# Mutating a minibinder against an AraC effector-binding domain

The target is an AraC effector-binding domain-containing protein from Actinomycetota.

Target sequence: MFKRKVKAKEYSSITIAGLEIVTNSIMMPTSTYEDSLLPELWEEFWSIFPKLGVRSTGTCFGVATPLDQNTDPGKIKYLAGVEFKRGVPPGLEFKTVIVPAGKYVRYTHKGPMENLKESYLDAYTNWFPKTKMEMRNAPHLELYDERFDPTSNKCEMDILIPVK

Starting binder: SRAERERNQRLIAEIDEYLEQLREIRREWREERAAAGGKSSLADSMLQFVNNLIRGAEHQKRQLQ

A model of the two together, with the target as the first chain:
Amino acid sequence: MFKRKVKAKEYSSITIAGLEIVTNSIMMPTSTYEDSLLPELWEEFWSIFPKLGVRSTGTCFGVATPLDQNTDPGKIKYLAGVEFKRGVPPGLEFKTVIVPAGKYVRYTHKGPMENLKESYLDAYTNWFPKTKMEMRNAPHLELYDERFDPTSNKCEMDILIPVK
Amino acid sequence: SRAERERNQRLIAEIDEYLEQLREIRREWREERAAAGGKSSLADSMLQFVNNLIRGAEHQKRQLQ
Repeated sequence: MFKRKVKAKEYSSITIAGLEIVTNSIMMPTSTYEDSLLPELWEEFWSIFPKLGVRSTGTCFGVATPLDQNTDPGKIKYLAGVEFKRGVPPGLEFKTVIVPAGKYVRYTHKGPMENLKESYLDAYTNWFPKTKMEMRNAPHLELYDERFDPTSNKCEMDILIPVK
Repeated sequence: SRAERERNQRLIAEIDEYLEQLREIRREWREERAAAGGKSSLADSMLQFVNNLIRGAEHQKRQLQ
């Protein structure tokens, strides 16, 4: 097995502000990206954020935290937002999450966003187990940067899995 | 309705295929943990993750019945 493609990277703490929703995990069998609430959440975010005139880094994150699986099986809390380095300006109608510093491994989704579910299944049930890395109890992240174009058949975004 | 019940039956079949895959993954990690004498933090973390997926899929199946 070659280890060149899988290396954990240390990330500093990340402050992210945006819109949050409770929804089914994309890993659930009756969920698809097109039927999920996530495209609508991101559309709402982008209808608001550019009009605020506030300075951010421009890097966007999806922040996924599972709910209690005994009471809300298959549910996650998902925040669609943008990174800030200098605190979030007061008075915004955004929720703020601070993601703790720690290590992540990166799985890159390449292709149209309607294929995202297949990438998630591959990442978590096939690719990640082969890394032999231990998953850390922390939010799971999606990284959206300049590579990302949701209308492209060649868009790229990263799934970041927290590891010890 | 009849159309709803037929759709639900198809979804249940898809969920059952997914559950079969997950339960095989779970069995493999249980064997890994047993081979390590029952003490593998890696296997424990993967089993927790897979068990949560199974619980979620079983819940969705029940909602369709």

All structures and binding outcomes here are computational predictions, and none has been measured.

## Leu42→Ile/Ser45→Phe/Leu53→Ile

How do two isoleucines and an aromatic ring fare in helix 2? The mutant scores far below its parent, the best design so far. Phe45 packs on target Met135, but binder Phe49 loses that contact, and binder Met46 and Arg55 lose target Phe128 and Pro73. The ring may crowd its neighbors.

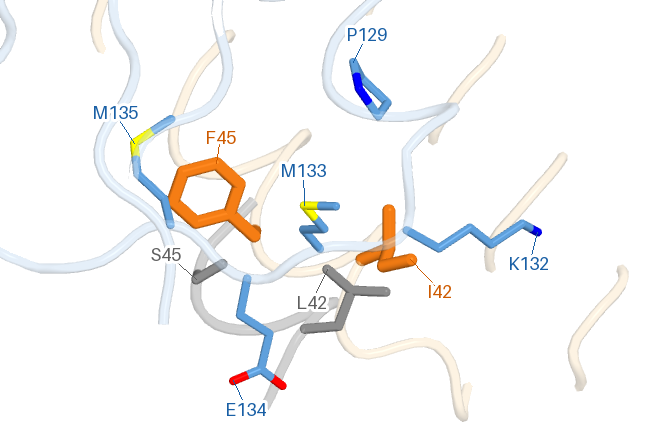
Leu42→Ile and Ser45→Phe near target Lys132 and Met135, with old side chains gray, new ones orange and target residues blue. Here and below, any dashes link polar atoms that lie close in one sampled model; the text counts only contacts that most of the models share.

## Phe49→Leu/Leu53→Val

What happens when two hydrophobic side chains in helix 2 shrink? The calculation disfavors the pair. Leu49 keeps target Tyr124 but loses Met135, while Val53 keeps target Met27 and adds Met28. A leucine may be too small to span the patch that the ring covers.

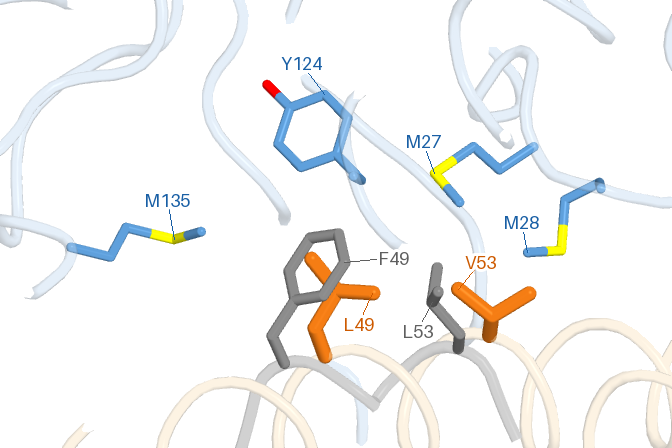
Phe49→Leu and Leu53→Val with target Met27, Met28, Tyr124 and Met135.

## Ile15→Leu/Arg55→Ser

What does one mutation in each helix do? The result is a large predicted loss, with no reliable bound structure. In the parent, Ile15 rests on target Pro29 and Thr30, and Arg55 on target Gln69 and Pro73. Serine probably lacks that reach, though either mutation could be responsible.

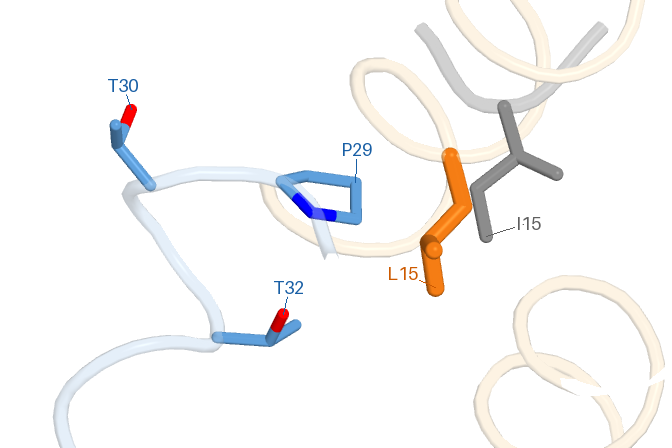
Ile15→Leu beside target Pro29, Thr30 and Thr32.

## Tyr18→Leu/Leu53→Gly

And if each helix gets a smaller residue? The mutant underperforms in silico. Tyr18 hydrogen-bonds to the backbone of target Met27 and packs on Pro29 and Leu121, whereas leucine only grazes them. Gly53 gives up packing on target Met27, so both mutations thin the same region.

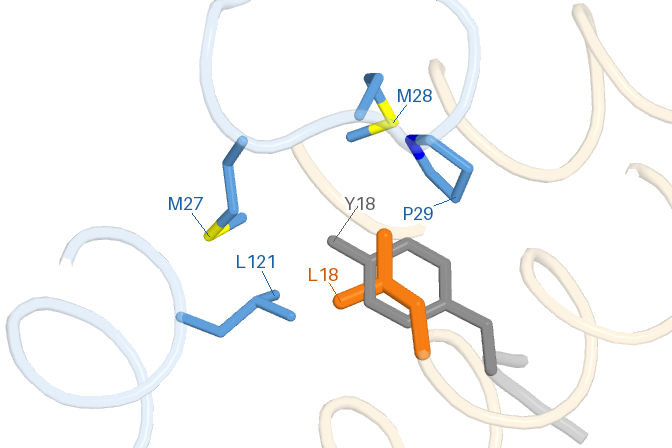
Tyr18→Leu near target Met27, Pro29 and Leu121.

## Ser45→Tyr/Met46→Trp/Arg55→Gln

How does helix 2 take two aromatics and a glutamine? The calculation strongly disfavors them and finds no dependable placement. Adjacent rings may overfill the space where Ser45 brushes target Glu134 and Met135 and Met46 meets target Phe128. Arg55 also changes, so the cause is uncertain.

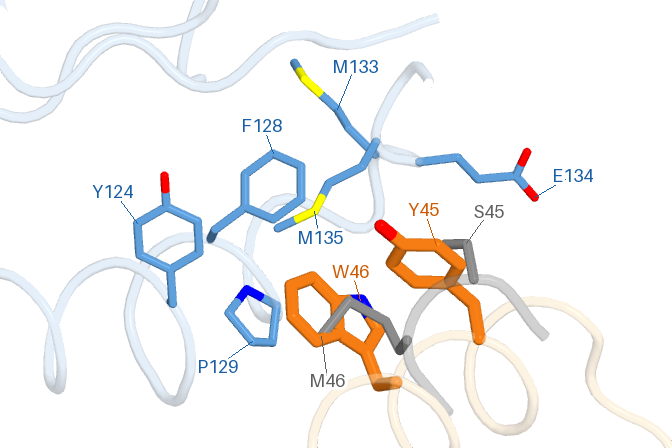
Met46→Trp and Ser45→Tyr near target Phe128, Glu134 and Met135.

## Ser41→Arg/Leu42→Tyr/Phe49→Tyr/Leu53→Met

What about four substitutions along helix 2? The mutant scores level with the parent. Arg41 replaces a hydrogen bond to target Glu134 with a salt bridge, but nears the like-charged target Lys164, which may offset it. Tyr42 and Met53 add packing on target Met133 and Met28 respectively, and Tyr49 keeps the phenylalanine's contacts.

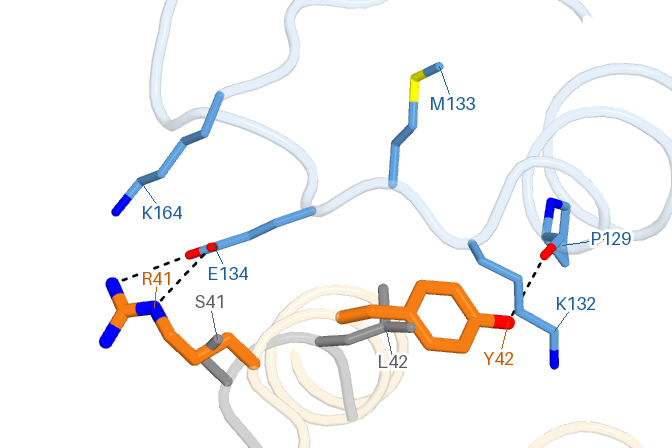
Leu42→Tyr and Ser41→Arg with target Lys132, Met133, Glu134 and Lys164.

## Met46→Arg/Leu53→Val

How does a positive charge in helix 2 fare alongside a valine? The pair is computed to be about neutral. Arg46 trades packing on target Phe128 for packing and a backbone hydrogen bond at Pro129. Val53 again reaches target Met27 and Met28, which hints that Leu49 was the costlier half of the earlier valine mutant.

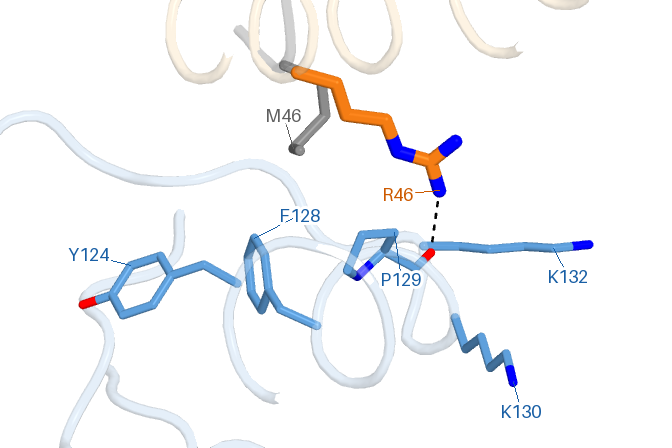
Met46→Arg near target Phe128 and Pro129.

## Ala57→Tyr/Gln60→Glu

What do a ring and an acid do late in helix 2? They bring a predicted gain, and this mutant becomes the parent. Ala57 packs only on target Pro29. Tyr57 adds Met28 and takes over the hydrogen bond to the target Met27 backbone from binder Tyr18. Glu60 keeps the glutamine's bonds to target Thr30 and adds one to Asn24. Both plausibly secure this loop, but their shares cannot be separated.

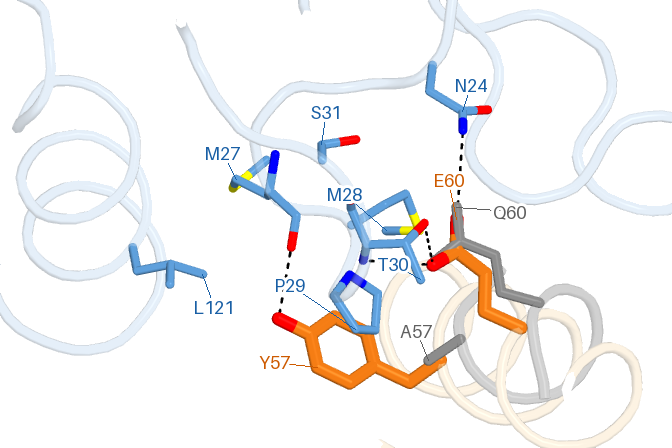
Gln60→Glu and Ala57→Tyr with target Asn24, Met27, Met28, Pro29 and Thr30.

## Tyr18→Gln/Leu42→Lys

How does a polar substitution in each helix compare? The calculation finds little difference. Gln18 loses the tyrosine's packing on target Leu121. Lys42 packs on target Lys132, Met133 and Glu134 as leucine does, and adds a hydrogen bond to the Lys132 backbone. Position 18 may matter less now that Tyr57 supplies its former bond.

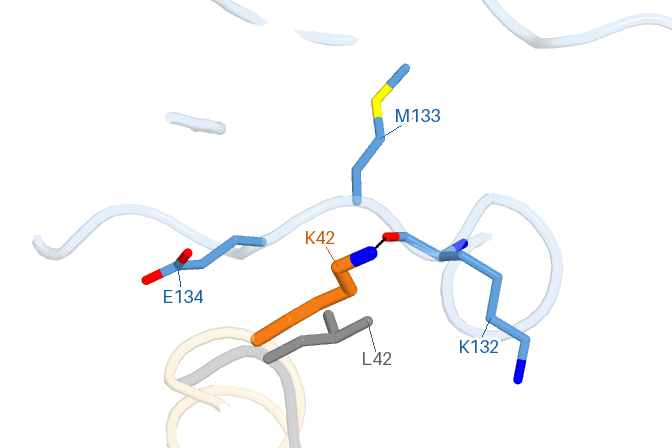
Leu42→Lys beside target Lys132, Met133 and Glu134.

## Leu22→Phe/Ser45→Leu/Met46→Ile/Tyr57→Lys

What follows from one mutation in helix 1 and three in helix 2? The mutant scores far below the parent, and its position on the target is unresolved. Leu45 cannot make a side-chain hydrogen bond to the target Met135 backbone as serine can, and Lys57 removes the ring from target Met28 and Pro29. Neither loss is tested alone.

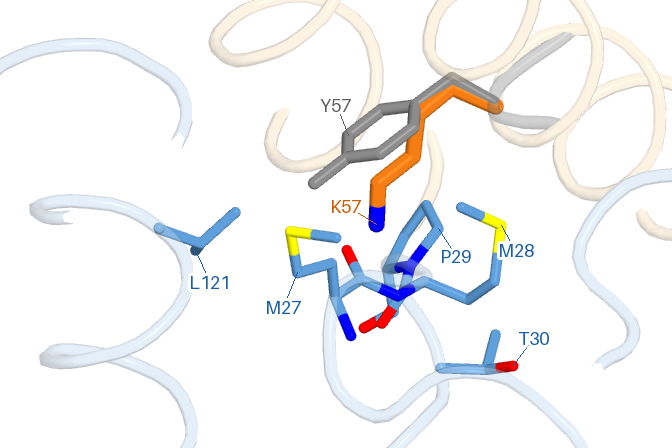
Tyr57→Lys laid onto the parent's pose, near target Met27, Met28 and Pro29.

## Leu42→Lys/Asn51→Asp/Leu53→Met

How does Lys42 fare with different partners in helix 2? The outcome is a tie in silico. Lys42 again bonds to the target Lys132 backbone, and Met53 packs on target Met27 and Thr125, which leucine only skims. Position 51 has no lasting target contact, and binder Glu60 loses its packing on target Met28.

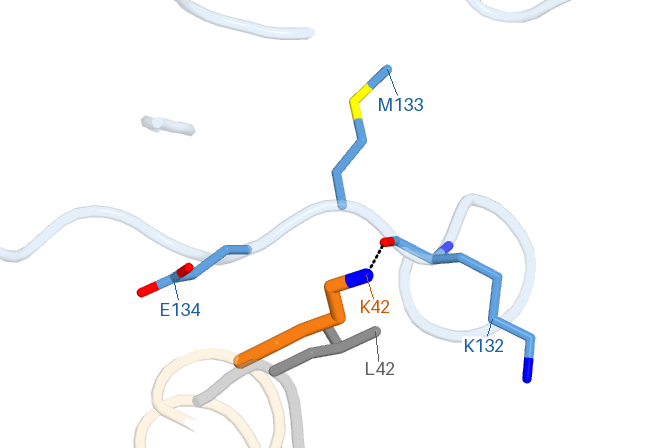
Leu42→Lys with target Lys132, Met133 and Glu134.

## Gly56→His/His59→Ser/Glu60→Arg

What happens when the end of helix 2 is remodeled? The mutant is computed to be highly unfavorable, with no trustworthy complex. Arginine is probably a poor substitute for Glu60 as a hydrogen-bond acceptor at target Asn24 and Thr30. Ser59 also removes a ring from target Pro73, and His56 adds bulk where glycine lies close to the target.

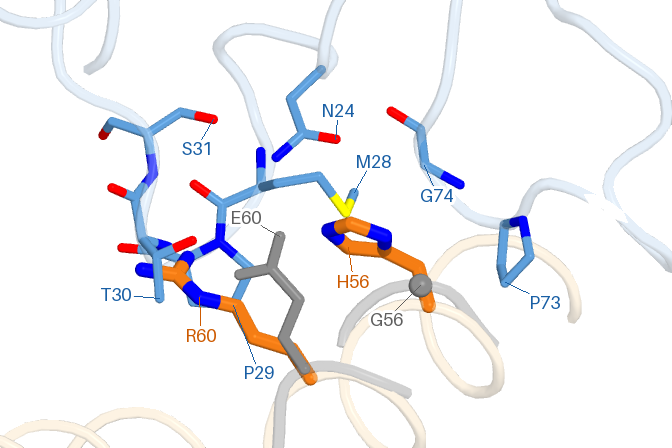
Glu60→Arg and Gly56→His laid onto the parent's pose, near target Asn24, Thr30 and Pro73.

## Glu4→Arg/Ile15→Ala/Leu42→Lys/Met46→Glu

What do three charge changes and an alanine produce? This mutant outperforms the parent in silico and replaces it. In helix 2, Lys42 now forms a salt bridge with target Glu134, and Glu46 leaves target Phe128 and Pro129 to pack on Met135 and bond to its backbone. In helix 1, Ala15 still meets target Pro29, and Arg4 makes no steady contact. Both earlier Lys42 mutants were neutral, so the gain may depend on the combination.

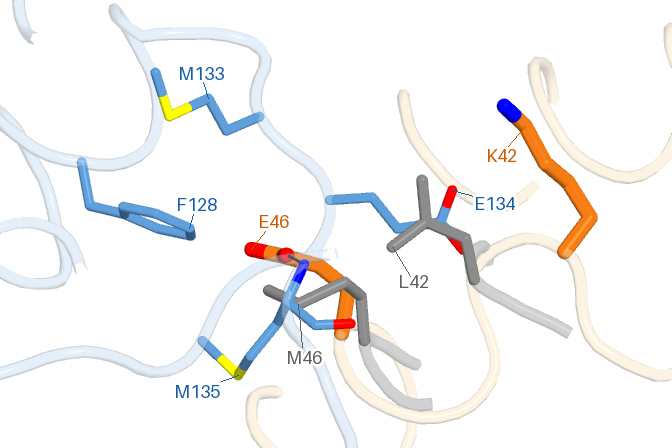
Leu42→Lys and Met46→Glu near target Glu134 and Met135, with the old binder laid onto the new pose.

## Ser45→His/Asn52→Phe/Tyr57→Leu/Glu60→Arg

How does helix 2 respond to replacing four polar residues? The predicted loss is large, and no convincing pose emerges. Leu57 cannot make the tyrosine's bond to target Met27, and position 60 reverses its charge. Rings also replace Ser45, beside target Met135, and Asn52, beside target Gln69. Any of these could contribute.

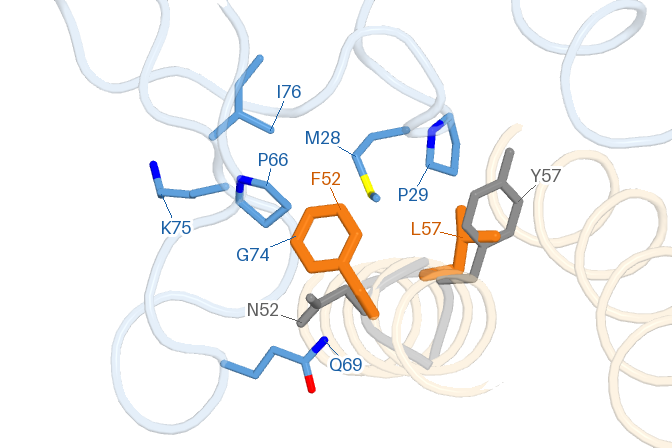
Asn52→Phe and Tyr57→Leu near target Met28, Pro29 and Gln69.

## Asn52→Val/Gly56→Trp/Glu60→Leu

What if this face of helix 2 becomes more hydrophobic? The mutant heavily underperforms in silico and has no settled binding mode. Leucine cannot reproduce Glu60's side-chain bonds to target Asn24 and Thr30, and tryptophan may not fit where Gly56 brushes target Met28, Pro73 and Gly74.

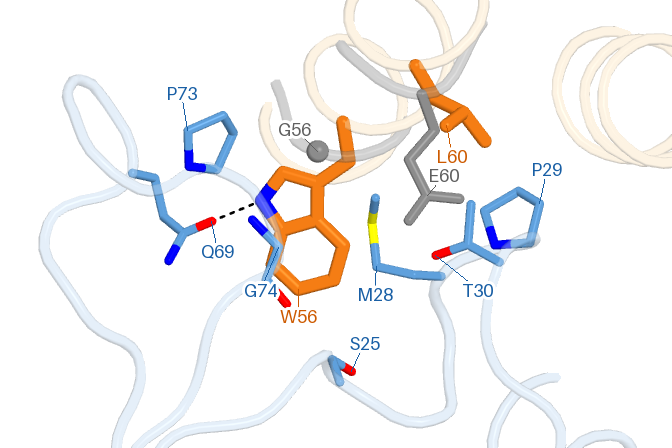
Glu60→Leu and Gly56→Trp near target Met28, Thr30, Pro73 and Gly74.

## Asp16→Glu/Leu53→Met

What comes of one conservative mutation per helix? The pair scores below the parent. Position 16 stays off the target, Met53 packs on target Met27 as leucine does, and binder Arg7 gains a salt bridge with target Asp35. These contacts do not explain the decline.

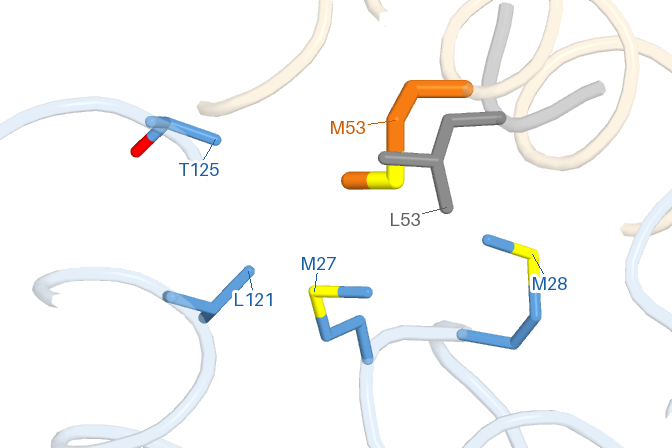
Leu53→Met near target Met27, Met28, Leu121 and Thr125.

## Asp16→Glu/Gln48→Glu/Leu53→Met

What does the same pair do with another acid in helix 2? The calculation favors this mutant over the parent, and all three mutations are kept. Only Gln48→Glu separates it from the previous mutant, so that mutation accounts for the difference. The contacts do not show why: Gln48 only grazes target Gln69, and Glu48 has no steady partner.

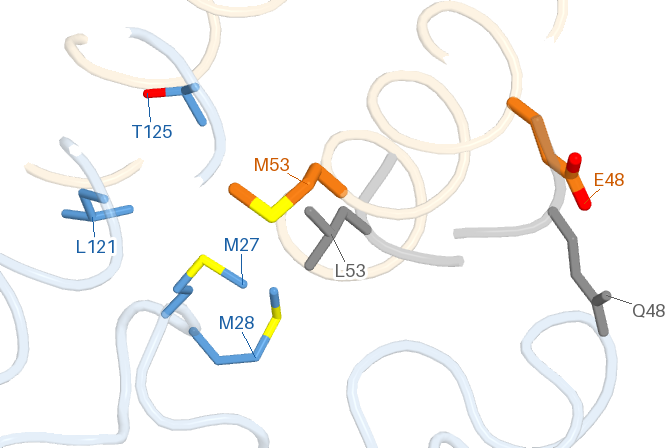
Leu53→Met and Gln48→Glu, with target Met27, Met28, Leu121 and Thr125.

## Ala15→Leu/Asn52→Thr/Arg55→Trp/Glu60→Asn

How do leucine in helix 1 and three uncharged residues in helix 2 fare? They are computed to be very unfavorable, with no credible docked structure. Asparagine may be too short for Glu60's bonds to target Asn24 and Thr30. The packing of positions 15, 52 and 55 on target Pro29, Gln69 and Pro73 is also at stake.

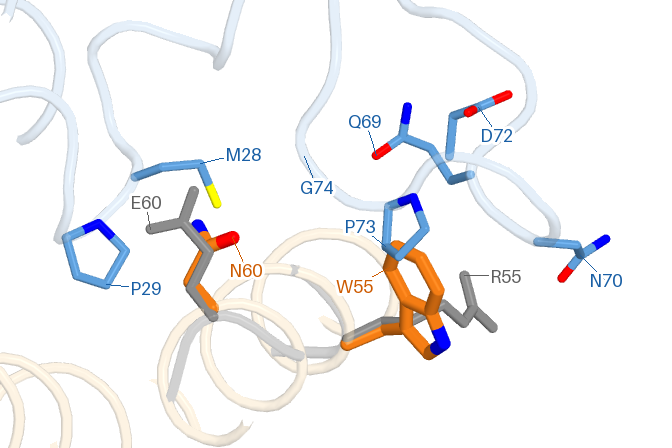
Glu60→Asn and Arg55→Trp laid onto the parent's pose, near target Met28, Pro29 and Pro73.

## What the predictions favor

The best design is the Asp16→Glu/Gln48→Glu/Leu53→Met mutant, which also carries Ala57→Tyr/Gln60→Glu and Glu4→Arg/Ile15→Ala/Leu42→Lys/Met46→Glu. It scores far above the starting binder, and its interface is predicted with confidence.

Final binder: SRARRERNQRLIAEAEEYLEQLREIRREWREERAAAGGKSSKADSELEFVNNMIRGYEHEKRQLQ

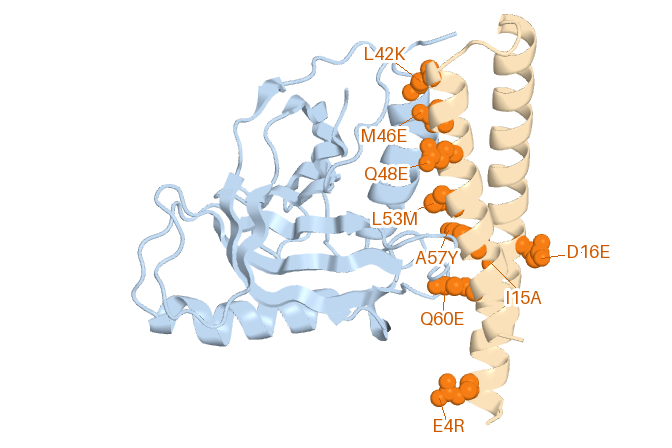
The final complex, with the target pale blue, the binder pale orange and side chains that differ from the start as orange spheres.

Helix 2 carries most of the modelled interface. At the target loop from Met27 to Thr30, the predictions favor tyrosine at binder position 57 for packing and a backbone hydrogen bond, glutamate at 60 for bonds to target Asn24 and Thr30, and an aliphatic side chain at 53. Position 49 suits an aromatic ring spanning target Tyr124 and Met135. Position 42 suits lysine, which in the final model bonds to the backbone of target Phe128, Thr131 and Met133, while binder Ser41 bonds to target Glu134 and binder Glu46 packs on target Pro129.

Binder Asn52 rests on target Gln69, and binder Arg55 and His59 on target Pro73. Helix 1 contributes Ala15, Tyr18 and Trp29, packing on target Pro29, Leu121 and Pro129 respectively, and Arg7, paired with target Asp35.

The predictions argue against enlarging binder Ser45 or Gly56 and against replacing Asn52, Arg55, Tyr57 or Glu60. Every such mutant shows a large predicted loss, although each carries several mutations, so no single position is proven essential.